Biochemist: A tryptophan sits on a helix of our target, an integron gene cassette protein from Gammaproteobacteria, among charged and aromatic neighbours. Facing it is a nanobody, numbered sequentially rather than by an antibody scheme.

The target: MSISLFLEVEVGSSFEAVLQALDSIQVAYSDDLDKLQGYLPASNTGFGFRIVEPSEAVVAEGLEAEWRMGLLGSFHFRASGFECAWEEICRFIKRYAAVCESRFVLSFQFESIYAARFEQDLIFPDPAAP

The starting nanobody: EVQLLESGGGLVQPGGSLRLSCAASGRTVSSLGMAWFRQAPGKERELVSEIWSSGSIYYADSVKGRFTISRDNSKNTLYLQMNSLKPEDTAVYYCNAEDFGSFRVTDYWGQGTLVTVSS

Predicted starting complex, target first:
């Protein structure tokens, strides 16, 4: 069974901050025209990033964000590799939050929120709670 | 519940060495993301080094080449070997563990061990 997490990032964000975060955790990537993609090495989680133009409303369920999405990231991994994948994804999120000021939300298939920056602080909500 | 207990701090002259230990209980150190942080008086706590459950290792630029993080699964203990110590390394050093189970991130902290580097 495959799991997908989606990272919706505030408009005005660029690949540059994503690249800085990937470099800081020593992750290789392919930057091929319109796509930034690769695999997180420990979990073999597939990732991809693209600029969203024109900007779109944030899709994550139940979120009434005042900001619009302009960059979309995705992470894809097997459920059997969840713990390793989640650690690597969290390490990326922490580095990304440290190198830019963009607001963002990481969700399971645009549903449960697993990490976010709505104002200025990075949070990891408990998705098991109602 | 994870409990962390640091030891090995003390007073040392510049250029000296210390090894910090962090004994963990509740979970195996290999199943957690483990890290050392430090906090000098009047300053914010800063990341010194971390070792992920996968084995990946990070060092802050200020300590690269001087400090080595490691873990010993048979003793369930995290170590920080600190060589070529400088006065600016003076701080309370904290052991940190992160549990990434169940799509959560749970932090556990030790009480800290003081390292003083003074001539």
């Amino acid at each position: 069974m495959s799991i997908s997490l989606f990272l919706e990032v505030e408009v005005g964000s660029s690949f540059e901050a994503v690249l800085q975060a990937l470099d800081s955790i020593q992750v290789a990537y392919s930057d091929d025209l319109d796509k930034l993609q690769g695999y997180l090495p420990a979990s073999n989680t597939g990732f991809g990033f693209r600029i969203v133009e024109p900007s779109e409303a944030v899709v994550a369920e139940g979120l009434e964000a005042e900001w619009r999405m302009g960059l979309l990231g995705s992470f894809h991994f097997r459920a059997s590799g969840f713990e390793c994948a989640w650690e690597e994804i969290c390490r990326f999120i922490k580095r990304y939050a440290a190198v830019c000021e963009s607001r963002f939300v990481l969700s399971f298939q645009f549903e449960s929120i697993y990490a976010a920056r709505f104002e200025q602080d990075l949070i990891f909500p408990d998705p098991a709670a109602p | 519940e994870v409990q962390l207990l640091e030891s090995g701090g003390g007073l040392v002259q510049p250029g000296g060495s210390l090894r910090l230990s962090c004994a963990a209980s509740g979970r195996t150190v290999s199943s957690l993301g483990m890290a050392w942080f430090r906090q000098a008086p009047g300053k914010e706590r800063e990341l010194v080094s971390e070792i992920w459950s996968s084995g990946s290792i990070y060092y802050a630029d200020s300590v690269k080449g001087r400090f080595t993080i490691s873990r010993d699964n048979s003793k369930n203990t995290l170590y920080l070997q600190m060589n070529s110590l400088k006065p600016e390394d003076t701080a309370v050093y904290y052991c940190n563990a992160e549990d990434f189970g169940s799509f959560r991130v749970t932090d556990y902290w030790g009480q800290g061990t003081l390292v003083t580097v003074s001539s």

Structural biologist: That is the target's Trp86. Every structure and binding outcome here is computed, not measured.

Biochemist: Do S102I and F103L give the nanobody better affinity than it starts with?

Structural biologist: No, poorer predicted affinity. In CDR3, Ser102 only grazes the target's Phe82 and Pro127, while Phe103 nestles against its Phe77, Phe82, Trp86 and Tyr114. Leucine may fit that aromatic cluster less well, but the variant has no reliable pose, and either substitution could be responsible.

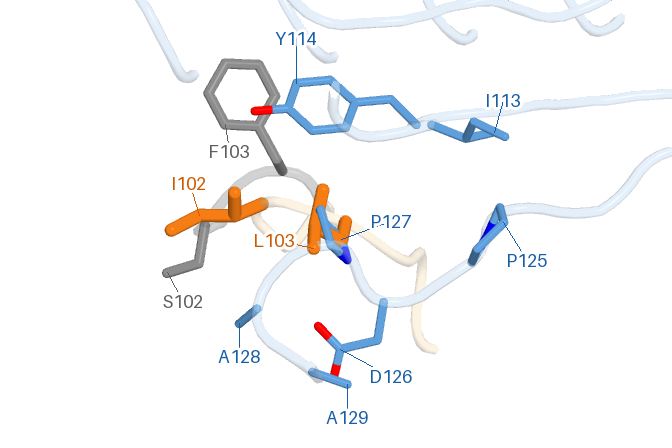
F103L and S102I overlaid on the earlier pose near target Tyr114 and Pro127, with old side chains gray, new ones orange and target residues blue. Only one of the repeated predictions is pictured each time, with dashes for its possible hydrogen bonds; some don't hold up in repeat predictions, and the text doesn't count them.

Biochemist: Is binding diminished with S102D and F103P?

Structural biologist: Yes, diminished in the prediction, with no dependable pose. The same CDR3 positions gain a negative charge and a backbone constraint, and their effects can't be separated.

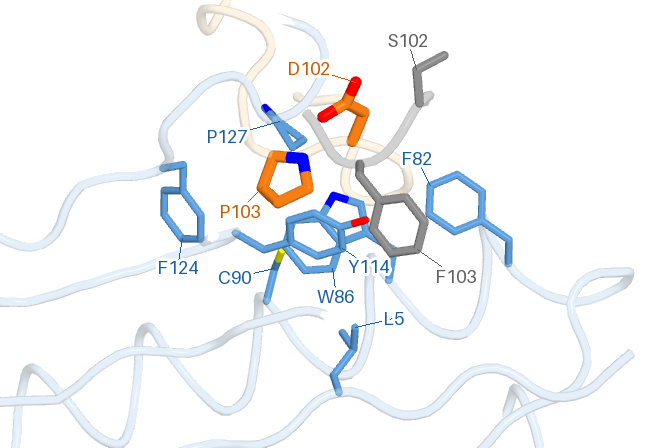
F103P and S102D overlaid on the earlier pose near target Phe82, Trp86 and Tyr114.

Biochemist: Any binding penalty from E98I with S102K?

Structural biologist: Yes, a predicted penalty, and the placement is uncertain. Glu98 in CDR3 forms salt bridges with the target's Arg91 and Lys94. Isoleucine cannot, which may matter, though the added lysine could also hurt.

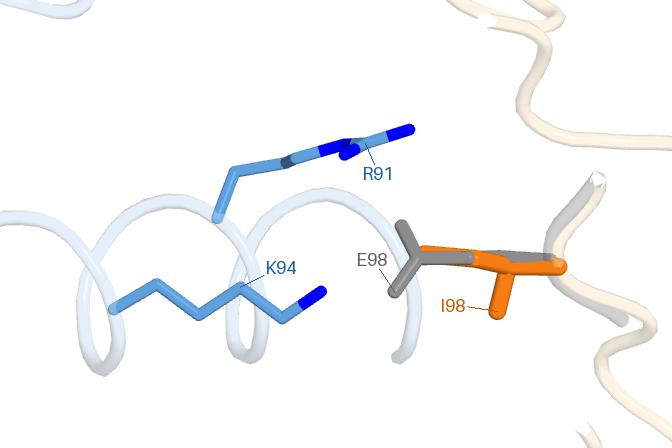
E98I overlaid on the earlier pose beside target Arg91 and Lys94.

Biochemist: Is the Y58L, V105P variant likely to gain or lose affinity?

Structural biologist: Likely neither; predicted affinity holds. In CDR2, Tyr58 brushes the target's Arg95, whereas leucine rests against its Ile25 and Gln26. Pro105 keeps valine's contact with target Phe124. Backbone hydrogen bonding to Trp86 shifts from the nanobody's Arg104 to its Ser102 and Phe103. The starting design remains the current lead.

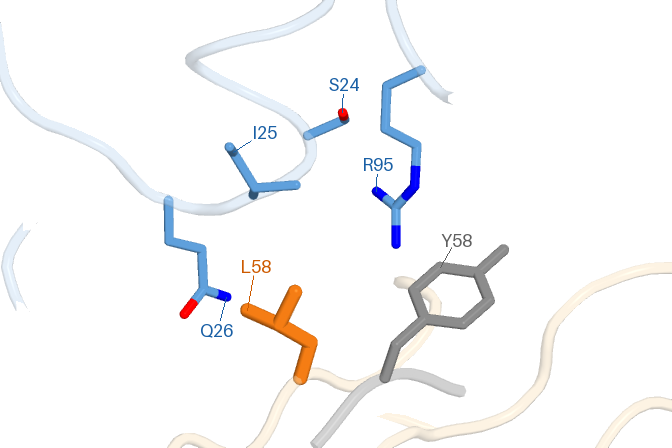
Y58L beside target Ile25, Gln26 and Arg95.

Biochemist: Can you tell me whether S53V with F103M damages the interface?

Structural biologist: Yes, binding is predicted to suffer, and no clear pose emerges. Ser53 in CDR2 hydrogen-bonds to the target's Glu87 through both backbone and side chain. Valine lacks the hydroxyl, a plausible cost, but methionine also replaces the ring in the aromatic cluster.

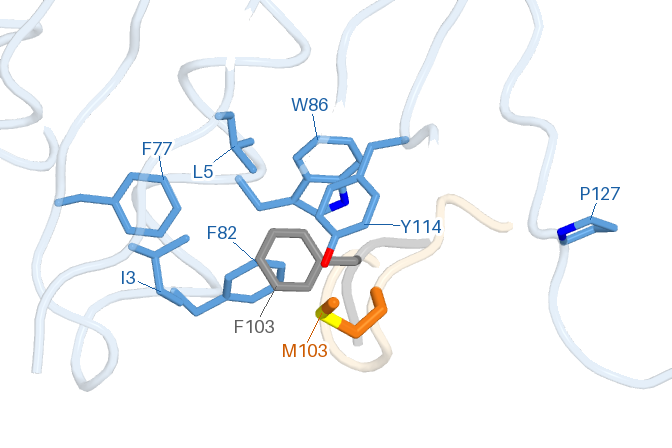
F103M among target Phe77, Phe82, Trp86 and Tyr114.

Biochemist: Do S54G and R104K improve affinity over the current lead?

Structural biologist: No, computed affinity is poorer, without a trustworthy pose. Ser54 in CDR2 lightly touches the target's Ala42 and Glu87, and Arg104 bonds to Trp86 through backbone, which lysine shares. These contacts don't explain the loss.

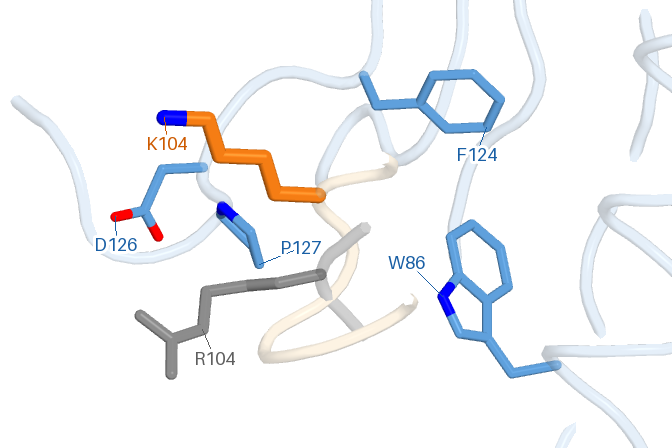
R104K near target Trp86, Phe124 and Asp126.

Biochemist: Is binding diminished with E98Q and F100Q?

Structural biologist: Yes, the model has it diminished and cannot place the nanobody reliably. Phe100 in CDR3 lies against the target's Trp86, Glu87, Cys90 and Arg91. The glutamines remove both that ring and Glu98's charge, and either might matter.

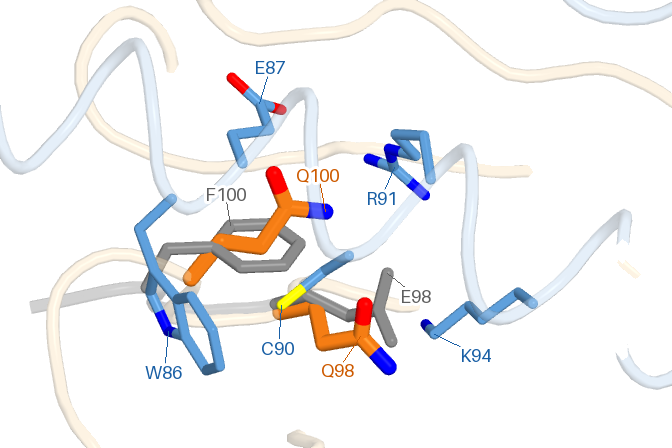
F100Q and E98Q overlaid on the earlier pose near target Trp86, Arg91 and Lys94.

Biochemist: Any penalty from S102Q?

Structural biologist: None; it's a predicted bonus, and this becomes the current lead. Like serine, glutamine only skims the target's Phe82 and Pro127, so its contacts leave the gain unexplained.

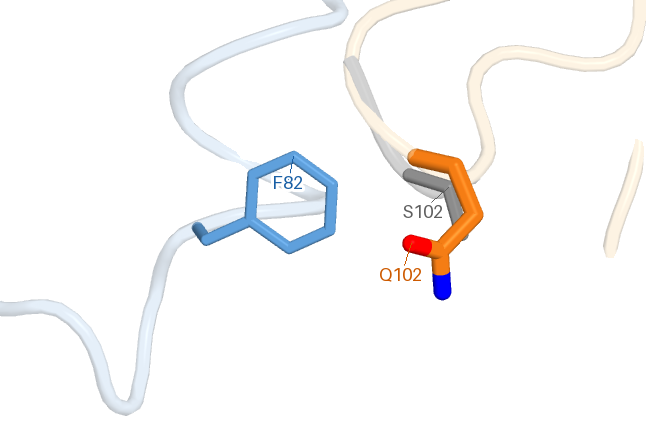
S102Q beside target Phe82.

Biochemist: Assess whether F103L with R104G gains or loses affinity.

Structural biologist: It is predicted to lose a great deal, with no settled pose. In the current lead, Arg104 also forms a salt bridge with the target's Asp126. Glycine forfeits that and may loosen CDR3, while leucine changes the fit against the aromatic cluster.

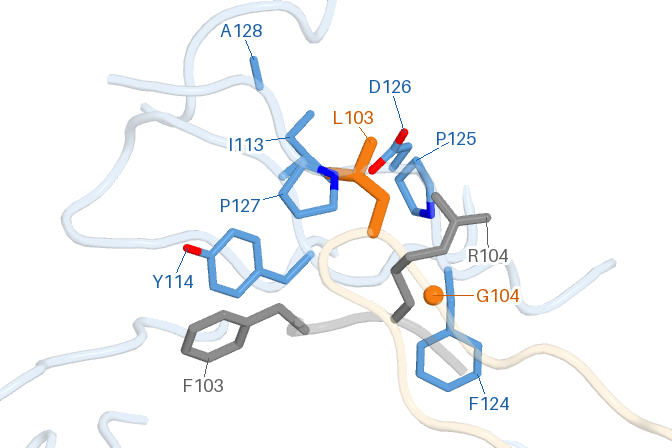
F103L and R104G overlaid on the earlier pose near target Tyr114, Asp126 and Pro127.

Biochemist: Do E98D and Q102S damage the interface?

Structural biologist: Yes, predicted binding suffers badly, and the pose is uncertain. Restoring Ser102 undoes the earlier gain. Aspartate keeps Glu98's charge but is shorter, so it may struggle to reach the target's Arg91 and Lys94.

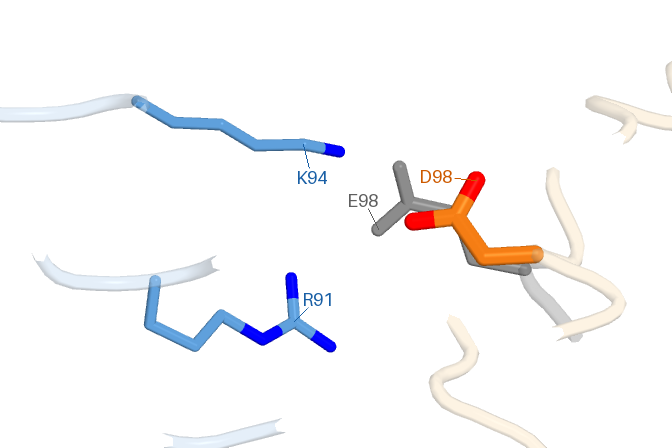
E98D overlaid on the earlier pose beside target Arg91 and Lys94.

Biochemist: Do S53V and F100P give better affinity?

Structural biologist: No, far poorer predicted affinity, and no convincing pose. Valine drops the hydroxyl that bonds to target Glu87. Proline removes Phe100's ring and could disturb the backbone hydrogen bond that residue makes to Trp86 in the current lead.

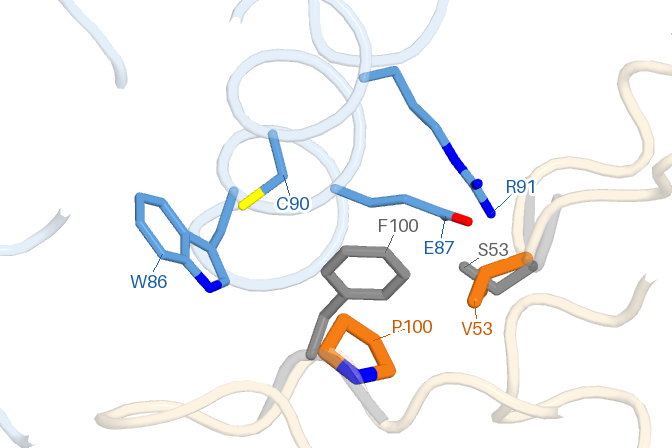
F100P and S53V overlaid on the earlier pose near target Trp86, Glu87 and Arg91.

Biochemist: Is binding diminished with Y58K and F103S?

Structural biologist: Yes, greatly diminished in the model, with the placement in doubt. Lysine puts positive charge near the target's Arg95, and serine offers the aromatic cluster little nonpolar surface. Either could contribute.

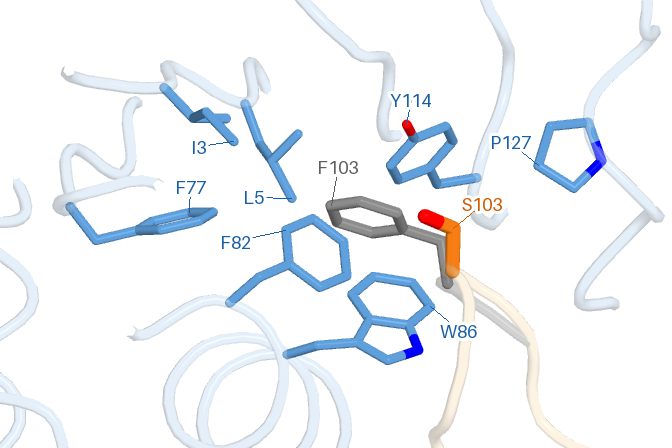
F103S among target Phe77, Phe82, Trp86 and Tyr114.

Biochemist: Any penalty from F103P with R104K?

Structural biologist: None; it's a large predicted bonus, giving a new current lead. Pro103 loses contact with the target's Phe77 but still fits against Phe82, Tyr114 and Pro127. Backbone hydrogen bonds to Trp86 now come from the nanobody's Gln102 and Pro103 instead of Phe100 and residue 104. Lys104 leans on target Asp126 without arginine's salt bridge, and the nanobody's Asp99 nears the like-charged target Glu83. Perhaps proline steadies a favourable loop shape. Both substitutions appeared in losing pairs earlier, so context evidently matters.

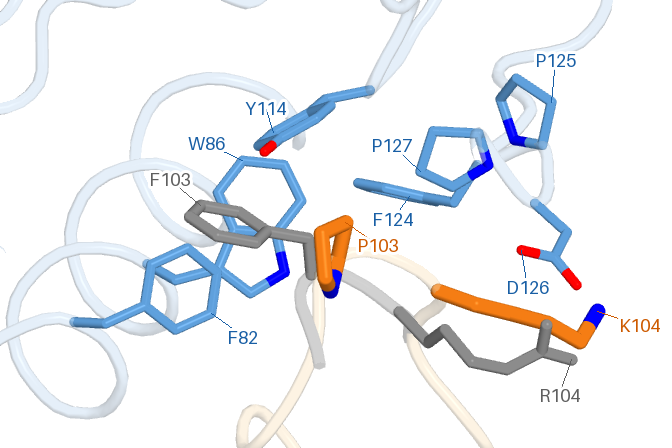
F103P and R104K near target Phe82, Trp86, Tyr114 and Asp126.

Biochemist: Is G33D likely to gain or lose affinity?

Structural biologist: Likely to lose heavily, by prediction, with no reliable pose. Gly33 in CDR1 just reaches the target's Glu87 and Arg91. Aspartate may crowd that spot or repel Glu87.

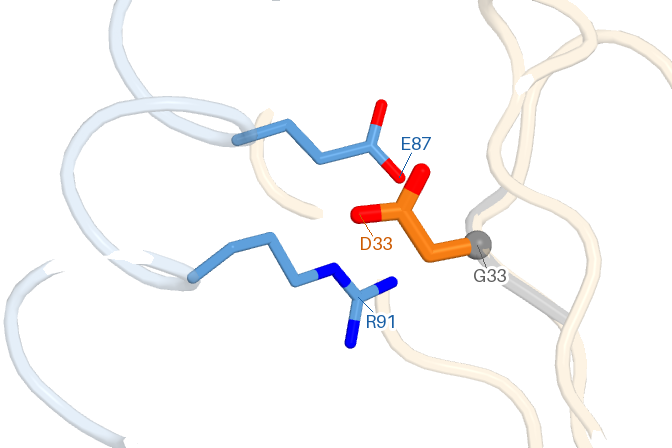
G33D overlaid on the earlier pose beside target Glu87 and Arg91.

Biochemist: Can you tell me whether F100R damages the interface?

Structural biologist: Yes, computed binding suffers severely, and the pose is unresolved. This trial isolates Phe100. Its flat, nonpolar ring probably suits the target's Trp86 and Cys90, whereas arginine brings positive charge beside Arg91.

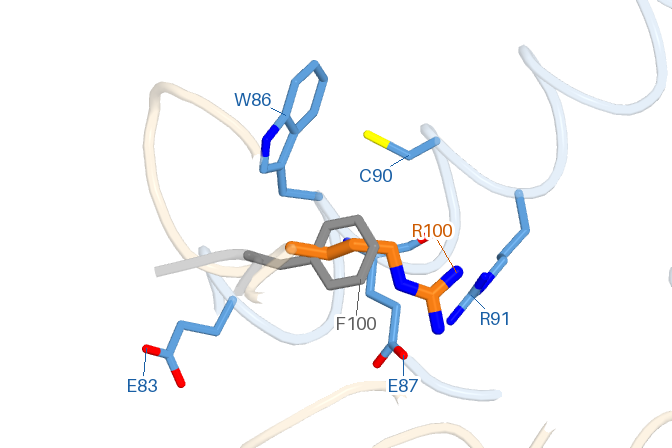
F100R overlaid on the earlier pose near target Trp86, Cys90 and Arg91.

Biochemist: Do G101S and V105I give better affinity than the current lead?

Structural biologist: Yes, better predicted affinity, and both carry forward. In CDR3, Gly101 hardly meets the target's Phe82 and Glu83, while serine sits against Glu83. Ile105 keeps valine's contacts with target Trp86 and Phe124 and adds Cys90. Both plausibly fill space, so neither gets sole credit.

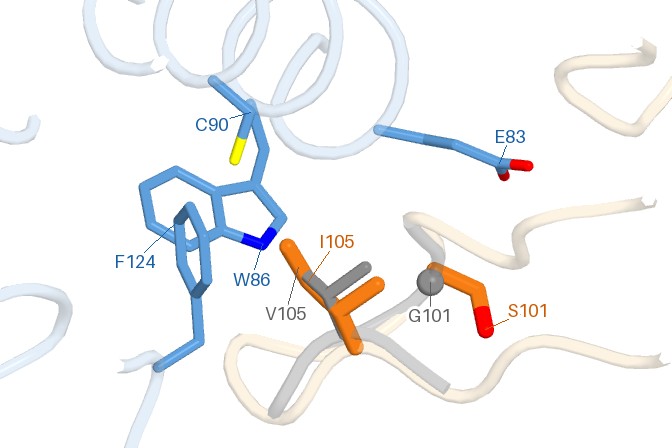
V105I and G101S near target Glu83, Trp86, Cys90 and Phe124.

Biochemist: Is binding diminished with Y58D and D107T?

Structural biologist: No, it is predicted to be enhanced, and both are kept. Asp58 replaces tyrosine's glancing contact with salt bridges to the target's Arg91 and Arg95. The nanobody's Glu50 loses its bridges to those arginines, and its Trp52 leaves target Ile25. Position 107 in CDR3 has no steady contact before or after. Asp58 is the likelier contributor, though it isn't isolated.

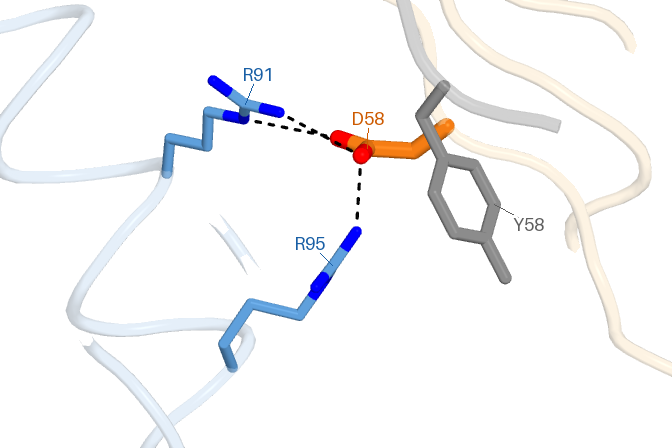
Y58D beside target Arg91 and Arg95.

Biochemist: Which design is best overall?

Structural biologist: That one, carrying Y58D, G101S, S102Q, F103P, R104K, V105I and D107T. Its predicted binding is far better than the start's, with a confidently modelled interface.

Its sequence: EVQLLESGGGLVQPGGSLRLSCAASGRTVSSLGMAWFRQAPGKERELVSEIWSSGSIDYADSVKGRFTISRDNSKNTLYLQMNSLKPEDTAVYYCNAEDFSQPKITTYWGQGTLVTVSS

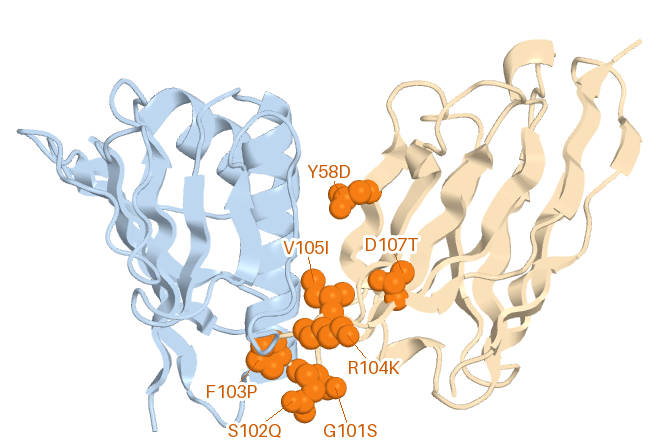
The final complex, with the target pale blue, the nanobody pale orange and side chains that differ from the start as orange spheres.

Biochemist: What does this target want from a binder?

Structural biologist: The predictions favour nonpolar CDR3 side chains around the target's Trp86: Phe100 against it and Cys90, Ile105 against it and Phe124, and Pro103, in this loop context, against Phe82 and Tyr114. The nanobody's Gln102 and Pro103 add backbone hydrogen bonds to Trp86.

Around that core they favour complementary charges. In the final model, the nanobody's Asp58 pairs with target Arg91 and Arg95, its Glu98 with Lys94, and its Lys104 with Asp126. Its Ser53 hydroxyl bonds to target Glu87, and its Trp52 covers Glu87 and Arg91.

They most clearly disfavour aspartate at nanobody position 33 and arginine at 100. Replacing Ser53 with valine, or shortening or neutralising Glu98, also looks risky, though that evidence comes only from paired substitutions.